Interviewer: The target is a DUF6140 family protein from Flavobacterium.

Target sequence: MANLFRITAKRNDKTTKVNLTKGMYVEIATTTGKPHSKNHLDKICELFENKYGTMCTKGYVSFSDFEIVKIN

Starting minibinder: LSSAESRELIALGKRLAARYRRAARRGSDLAEILADDMEEVVELLVNPSADEREYIKDVLRKVVRLARAAGGYDTREAEDIIAAIDDHDNQ

This is the structural model for those sequences.
């Protein structure tokens, strides 16, 4: 069974490469536990861009910018 | 990374994290972000996989970018960790 996580921006991140507002969130499903890899983070940025139409450039965020909560 | 290499890099990361955390306690929002990032790096430096080493370098590059753009934040240890990982991975 896949694990489902809510990934929430901890703070406003308003630069030329990242445009996230505190509290914006996406959900990611994994098969290997908590999101922890570069590939997971790249997918998270894609999800933010798809959901909010906002910029989330890979390589410009880190997991410490987000709160990660398992929701299933 | 060998155990000795890992311990050396962890010491560098901890030194930088502590410096940024002290600045954060003095009220710098940027230093709080930098400290959070460096503390994550320190945690990951315990026997990192190849994928984790690539992620560590991305985080350190973020730290260097932010610290240089703001000015007044020393980044030497972050740069040294990147170089050490690159040296290890190129052997």
């Amino acid at each position: 069974m896949a694990n489902l996580f809510r990934i929430t921006a901890k703070r406003n991140d308003k630069t030329t490469k990242v445009n996230l507002t505190k509290g914006m969130y996406v959900e990611i499903a994994t098969t290997t536990g908590k999101p922890h890899s570069k590939n997971h983070l790249d997918k998270i940025c894609e999800l933010f861009e798809n959901k909010y139409g906002t910029m989330c450039t890979k390589g410009y965020v880190s997991f410490s910018d987000f709160e990660i909560v398992k929701i299933n | 990374l060998s155990s000795a290499e890992s311990r050396e890099l962890i010491a560098l990361g901890k030194r930088l994290a502590a410096r940024y955390r002290r600045a954060a306690r003095r009220g710098s929002d940027l230093a709080e972000i930098l400290a959070d990032d460096m503390e994550e790096v320190v945690e990951l430096l315990v026997n990192p996989s190849a994928d984790e080493r690539e992620y560590i370098k991305d985080v350190l590059r973020k730290v260097v970018r932010l610290a240089r753009a703001a000015g007044g934040y020393d980044t030497r240890e972050a740069e040294d960790i990147i170089a050490a990982i690159d040296d290890h991975d190129n052997q």

Designer: The structures and binding effects are all computed, and none has been tested experimentally.

Interviewer: What happens when binder Glu40 goes to Leu and Tyr55 to Thr?

Designer: Predicted binding is much weaker. Glu40, on the binder's second helix, hydrogen-bonds to the backbone of target Ser64. Tyr55, on the third, rests against target Leu41 and Phe63 and hydrogen-bonds to the latter's backbone. Leucine's side chain cannot hydrogen-bond and threonine is much shorter than tyrosine, so both may contribute, though the mutant has no reliable placement.

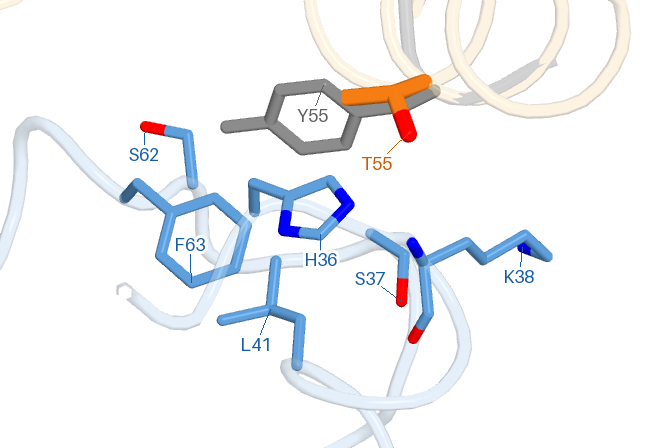
Tyr55 to Thr, overlaid on the earlier pose near target Leu41 and Phe63, with the old side chain gray, the new one orange and target residues blue. Each close-up shows one of several predicted models, with close polar atoms joined by dashes; the description keeps to bonds found in a majority of the models.

Interviewer: How about Asp36 to Met with Asp58 to Gly?

Designer: This mutant comes out far behind in the prediction. The binder's aspartates form salt bridges, Asp36 with target Arg11 and Asp58 with target Lys38. Neither replacement is charged, and glycine can also loosen a helix. Those are plausible costs, but the binding position is too uncertain to confirm them.

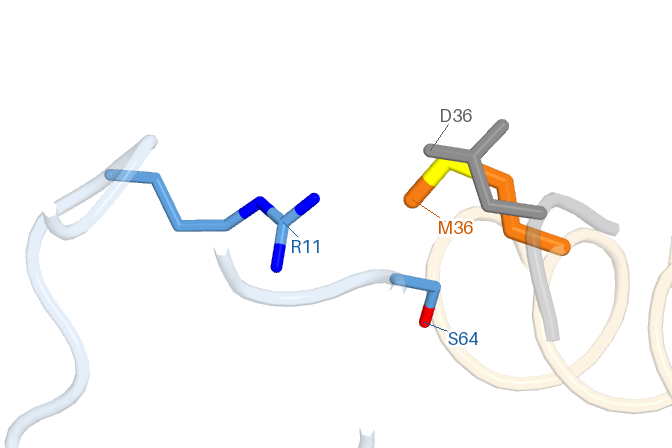
Asp36 to Met, with target Arg11 and Ser64.

Interviewer: And Tyr55 to Phe with Arg65 to Glu?

Designer: Predicted affinity decreases sharply. Phenylalanine keeps the ring but lacks tyrosine's hydrogen-bonding hydroxyl. Binder Arg65, on the third helix, hydrogen-bonds to the backbone of target Gly59 and lies against target Tyr60; glutamate is shorter and cannot donate that bond. No dependable arrangement emerges to show what it does instead.

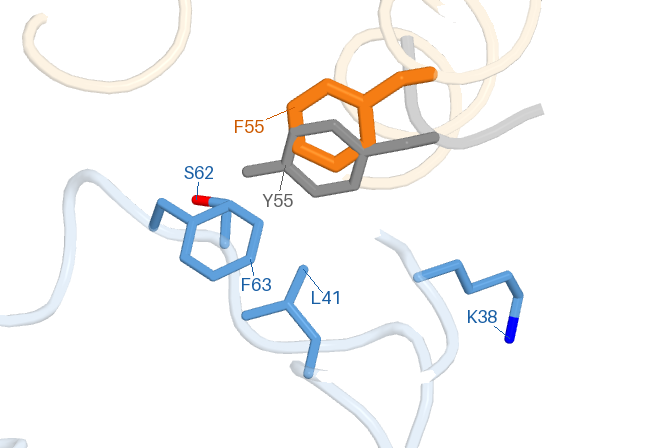
Tyr55 to Phe, with target Leu41 and Phe63.

Interviewer: What does Tyr55 to Phe do alongside Asp58 to Trp?

Designer: The mutant is expected to be a much weaker binder. It shifts on the target: Phe55 touches target Lys38, Leu41 and Gly59 but leaves Phe63, while Trp58 gives up the Lys38 salt bridge to lie against target Tyr60 and Val61. Binder Asp36 also loses its bridge to target Arg11. The new packing and rearranged hydrogen bonds apparently cannot compensate.

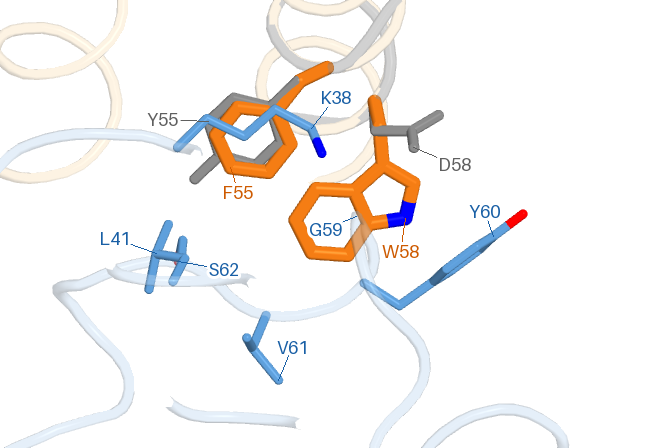
Tyr55 to Phe and Asp58 to Trp near target Lys38, Leu41, Tyr60 and Val61, with the old binder overlaid on the new pose.

Interviewer: What about Asp37 to Ser with Lys62 to Leu?

Designer: They come out far behind in the prediction, without a trustworthy binding position. Binder Asp37 hydrogen-bonds to target Ser62 and Ser64, although it sits near the like charge of target Asp65. Binder Lys62 also bonds to Ser62 and forms a salt bridge with Asp65. Serine would remove the repulsion, but leucine can replace neither of lysine's polar links.

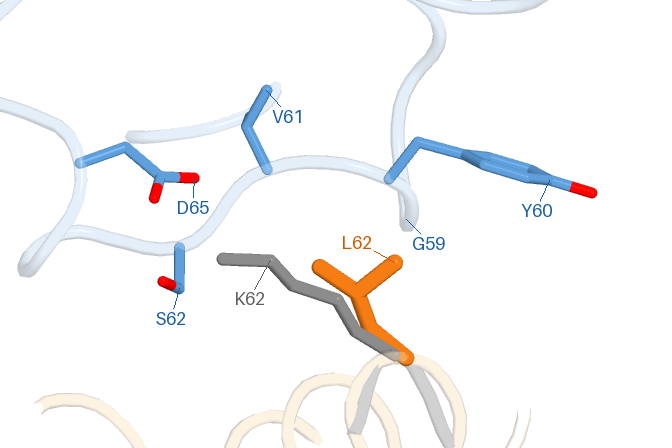
Lys62 to Leu, overlaid on the earlier pose near target Ser62 and Asp65.

Interviewer: How do Ile33 to Leu and Glu40 to Lys fare?

Designer: Predicted binding is far weaker. Ile33, on the binder's second helix, leans against target Arg11, and leucine offers the same bulk with different branching. Lysine reverses the charge at 40 and cannot accept a backbone hydrogen bond as glutamate can. That looks more disruptive, but the modeled complex is too uncertain to assign blame.

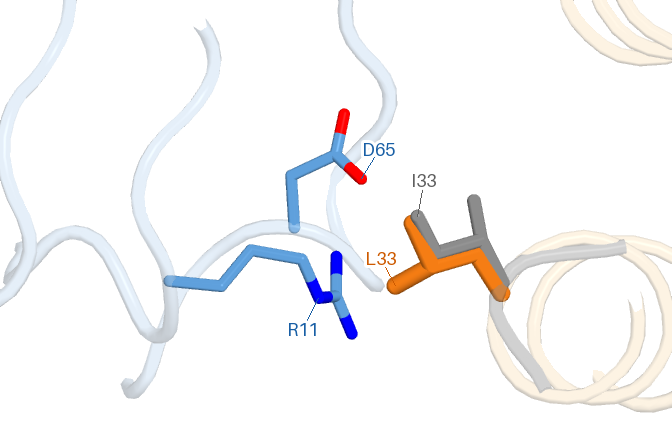
Ile33 to Leu, overlaid on the earlier pose near target Arg11 and Asp65.

Interviewer: And Asp37 to Leu with Tyr55 to Phe?

Designer: Predicted affinity decreases greatly, and the binder finds no convincing position. Leucine puts a hydrocarbon where Asp37 bonds to the target's serines, and phenylalanine again removes the hydroxyl. The target may need polar partners at both places.

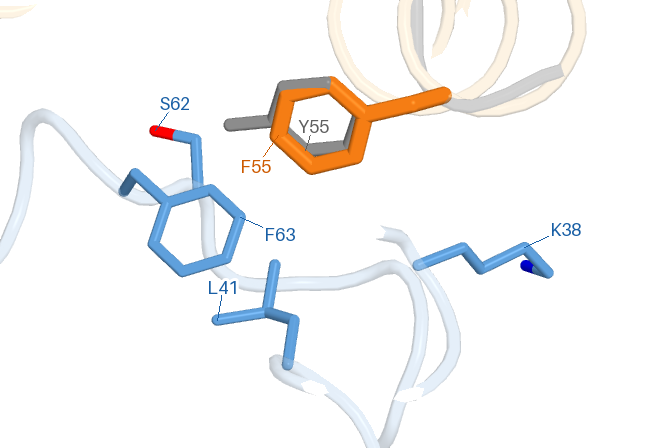
Tyr55 to Phe, overlaid on the earlier pose near target Leu41 and Phe63.

Interviewer: What comes of Tyr55 to Val with Lys62 to Arg?

Designer: A much weaker binder is expected. Valine is probably too short to cover target Leu41 and Phe63 as tyrosine does. Arginine keeps the positive charge that suits target Asp65, though with a bulkier tip. With the placement unresolved, this says little about arginine alone.

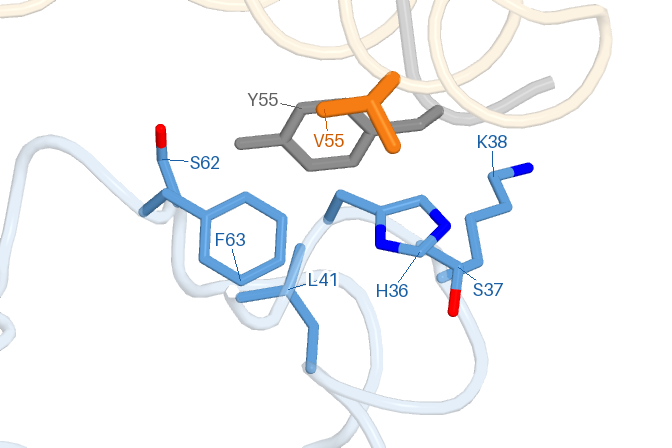
Tyr55 to Val, with target Leu41 and Phe63.

Interviewer: Suppose Asp36 goes to Asn and Asp37 to Ser?

Designer: The mutant falls far behind in the prediction and has no well-defined position. Both replacements are polar, but asparagine lacks the charge to pair with target Arg11, and serine may not span target Ser62 and Ser64. Polarity alone seems insufficient for this pair.

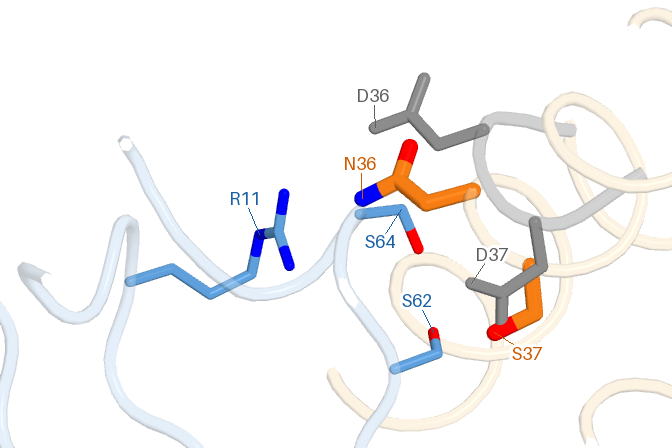
Asp36 to Asn and Asp37 to Ser, with target Arg11, Ser62 and Ser64.

Interviewer: What about Ile33 to Val with Glu40 to Ile?

Designer: Predicted binding is much weaker. The smaller Val33 only grazes target Arg11, Ser64 and Asp65. Ile40 sits against Ser64 but loses glutamate's hydrogen bond to its backbone. Either the looser packing or the missing bond could be responsible.

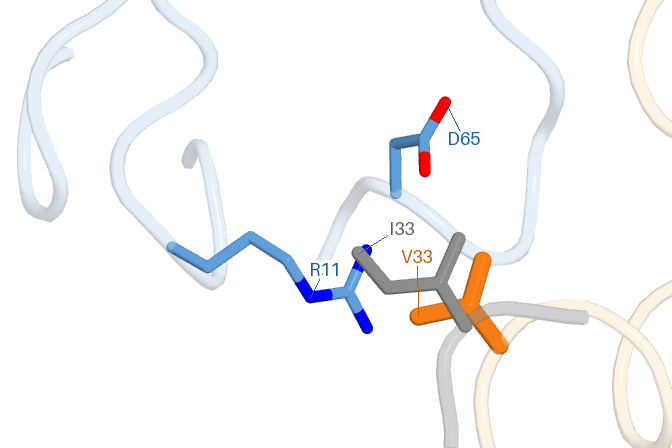
Ile33 to Val, with target Arg11 and Asp65.

Interviewer: And Asp37 to Leu with Glu40 to Tyr?

Designer: Predicted affinity decreases steeply. The binder loses the carboxylates that bond to target Ser62 and Ser64. Tyrosine can hydrogen-bond, but its rigid ring may be a poor stand-in for glutamate; the model is too unsettled to tell.

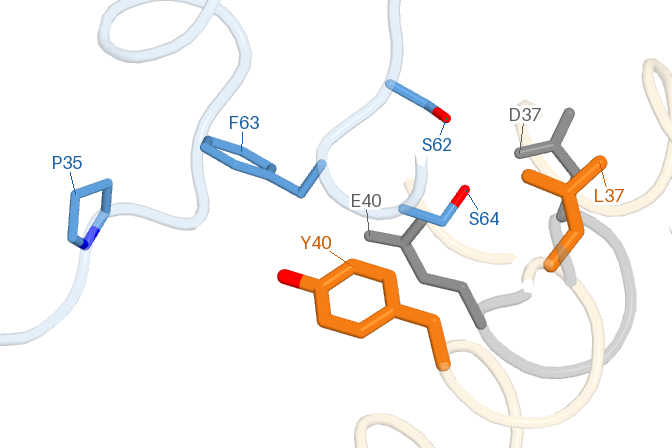
Asp37 to Leu and Glu40 to Tyr, with target Ser62, Phe63 and Ser64.

Interviewer: How does Asp36 to Asn do with Lys62 to Val?

Designer: It is expected to be a far weaker binder, with no clear docking position. Both substitutions remove a charge used in a salt bridge, to target Arg11 and Asp65 respectively. Valine also cannot hydrogen-bond to target Ser62, so the losses may add up.

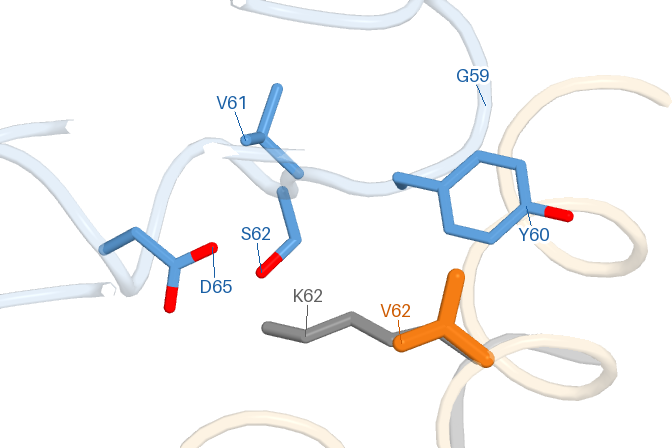
Lys62 to Val, overlaid on the earlier pose near target Ser62 and Asp65.

Interviewer: What happens with Asp36 to Ile and Val59 to Ile?

Designer: Predicted binding is weaker. Ile36 trades the bridge to target Arg11 for contact with target Ser64. On the binder's third helix, Val59 rests on target Ser62, which the larger Ile59 only brushes. Binder Glu40 loses its bond to Ser64 while binder Lys62 gains one, and the repulsion at Asp37 disappears, apparently without offsetting the losses.

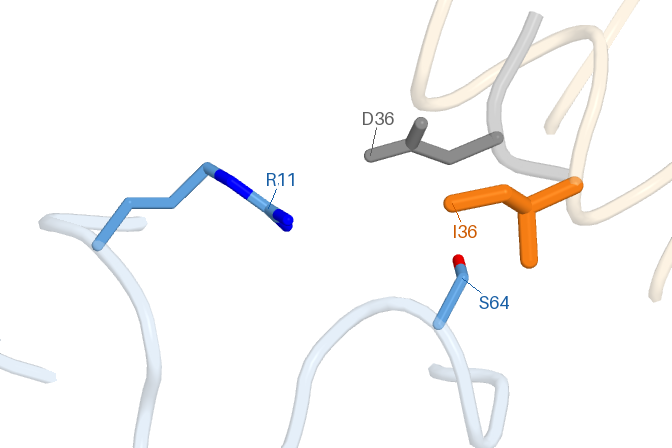
Asp36 to Ile, with target Arg11 and Ser64.

Interviewer: And Asp37 to Met with Val59 to Pro?

Designer: That mutant is far behind in the prediction, and where it sits is uncertain. Methionine is a poor partner for the target's serines, and proline may kink the binder's third helix just where it meets target Ser62.

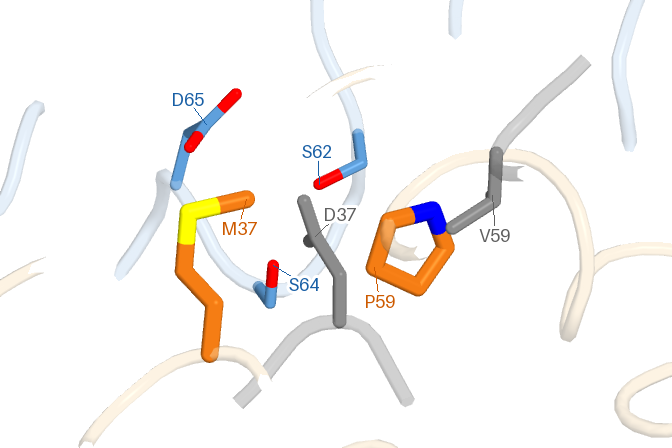
Asp37 to Met and Val59 to Pro, with target Ser62, Ser64 and Asp65.

Interviewer: What about Ala4 to Arg with Leu66 to Arg?

Designer: Predicted affinity increases, making this the best design so far. Position 4, on the binder's first helix, makes no lasting target contact either way. Leu66, on the third, makes none either, but Arg66 forms a salt bridge with target Asp13, lies against target Tyr60 and hydrogen-bonds to its backbone. Binder Lys62 and Glu40 gain packing, though Tyr55 leaves target Leu41 and Asp58 loses target Lys38. Arg66's reach and charge probably explain the gain, but Arg4 could contribute.

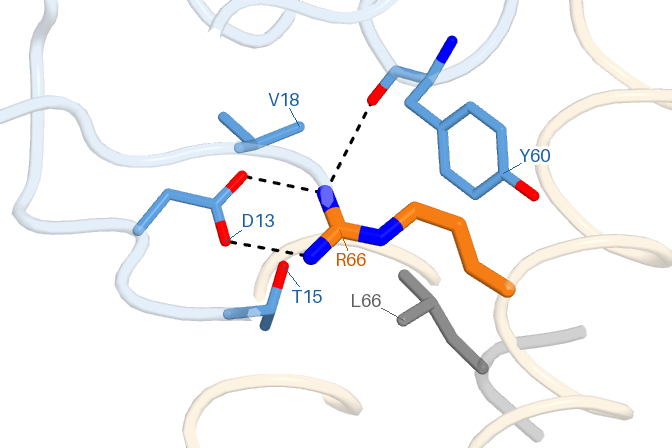
Leu66 to Arg, with target Asp13 and Tyr60.

Interviewer: With both arginines kept, what do Ile33 to Val and Val64 to Leu do?

Designer: Predicted binding is stronger, and this becomes the best design so far. Ile33 now touches target Arg11 and Asp13, whereas Val33 keeps only Arg11. Position 64 stays clear of the target, though leucine generally suits a helix better than valine. Binder Tyr55 regains target Leu41, Asp58 regains Lys38 and Val59 settles on Ser62, while Arg66 stops packing against Tyr60. The restored contacts may explain the gain, but neither substitution can be credited alone. Val33's earlier poor result may therefore reflect its partner, Ile40, or the different background.

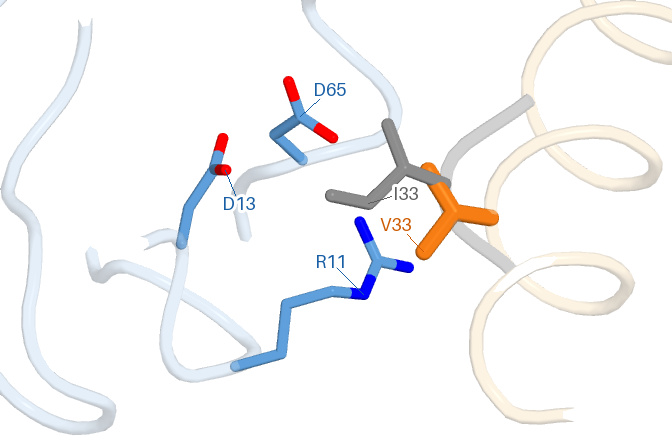
Ile33 to Val, with target Arg11 and Asp13.

Interviewer: Building on that, what about Tyr55 to Arg with Arg66 to Glu?

Designer: Predicted affinity decreases sharply. Arg55 touches target His36, Ser37, Lys38 and Phe63 and bonds to the His36 backbone, but loses Leu41 and the Phe63 hydrogen bond. Glu66 loses its hold on target Asp13 and Tyr60, plausibly because Asp13 repels it. Binder Val59 and Lys62 also let go of target Ser62.

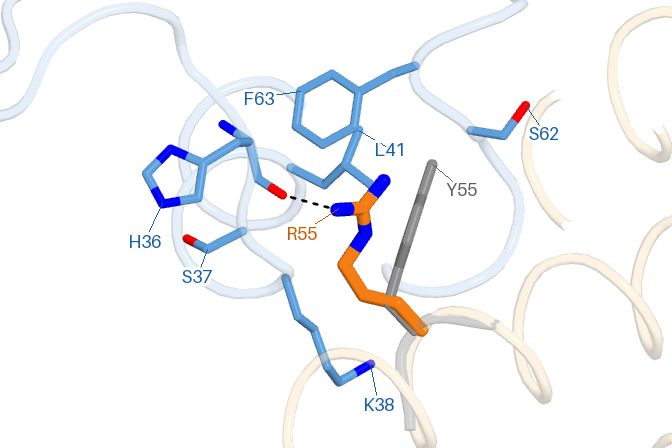
Tyr55 to Arg, with target His36, Lys38, Leu41 and Phe63.

Interviewer: Which design is best overall?

Designer: The one carrying Ala4 to Arg, Ile33 to Val, Val64 to Leu and Leu66 to Arg. Its interface is confidently modeled, and its predicted binding is much stronger than the starting design's.

Final sequence: LSSRESRELIALGKRLAARYRRAARRGSDLAEVLADDMEEVVELLVNPSADEREYIKDVLRKVLRRARAAGGYDTREAEDIIAAIDDHDNQ

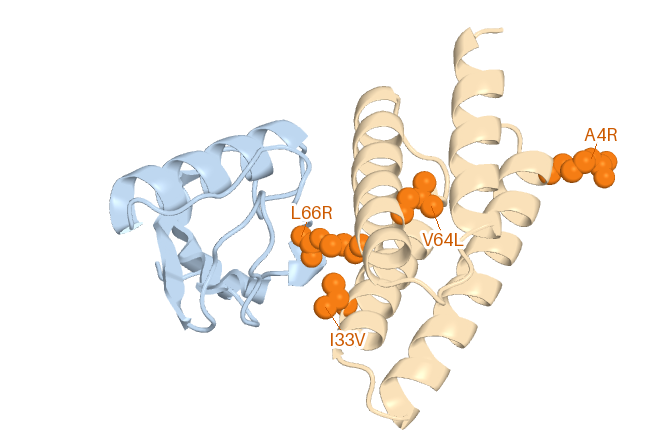
The final complex, with the target pale blue, the binder pale orange and side chains that differ from the start as orange spheres.

Interviewer: What does this target want from a binder?

Designer: The predictions favor matched charges and hydrogen bonds from the second and third helices. That means acidic binder residues at 36 and 58 for target Arg11 and Lys38, and carboxylates at 37 and 40 for target Ser62 and Ser64. It also means long, positive side chains: Lys62 for target Ser62 and Asp65, Arg65 for Gly59 and Tyr60, and Arg66 for Asp13 and Tyr60.

For packing, they favor binder Tyr55, hydroxyl included, against target Leu41 and Phe63, and compact valines at 33 and 59 against target Arg11 and Ser62. They disfavor swapping the polar contacts for hydrophobic ones, reversing their charges, replacing Tyr55, or putting glycine or proline in the third helix. Since the substitutions all come in pairs, each position's preference remains an inference.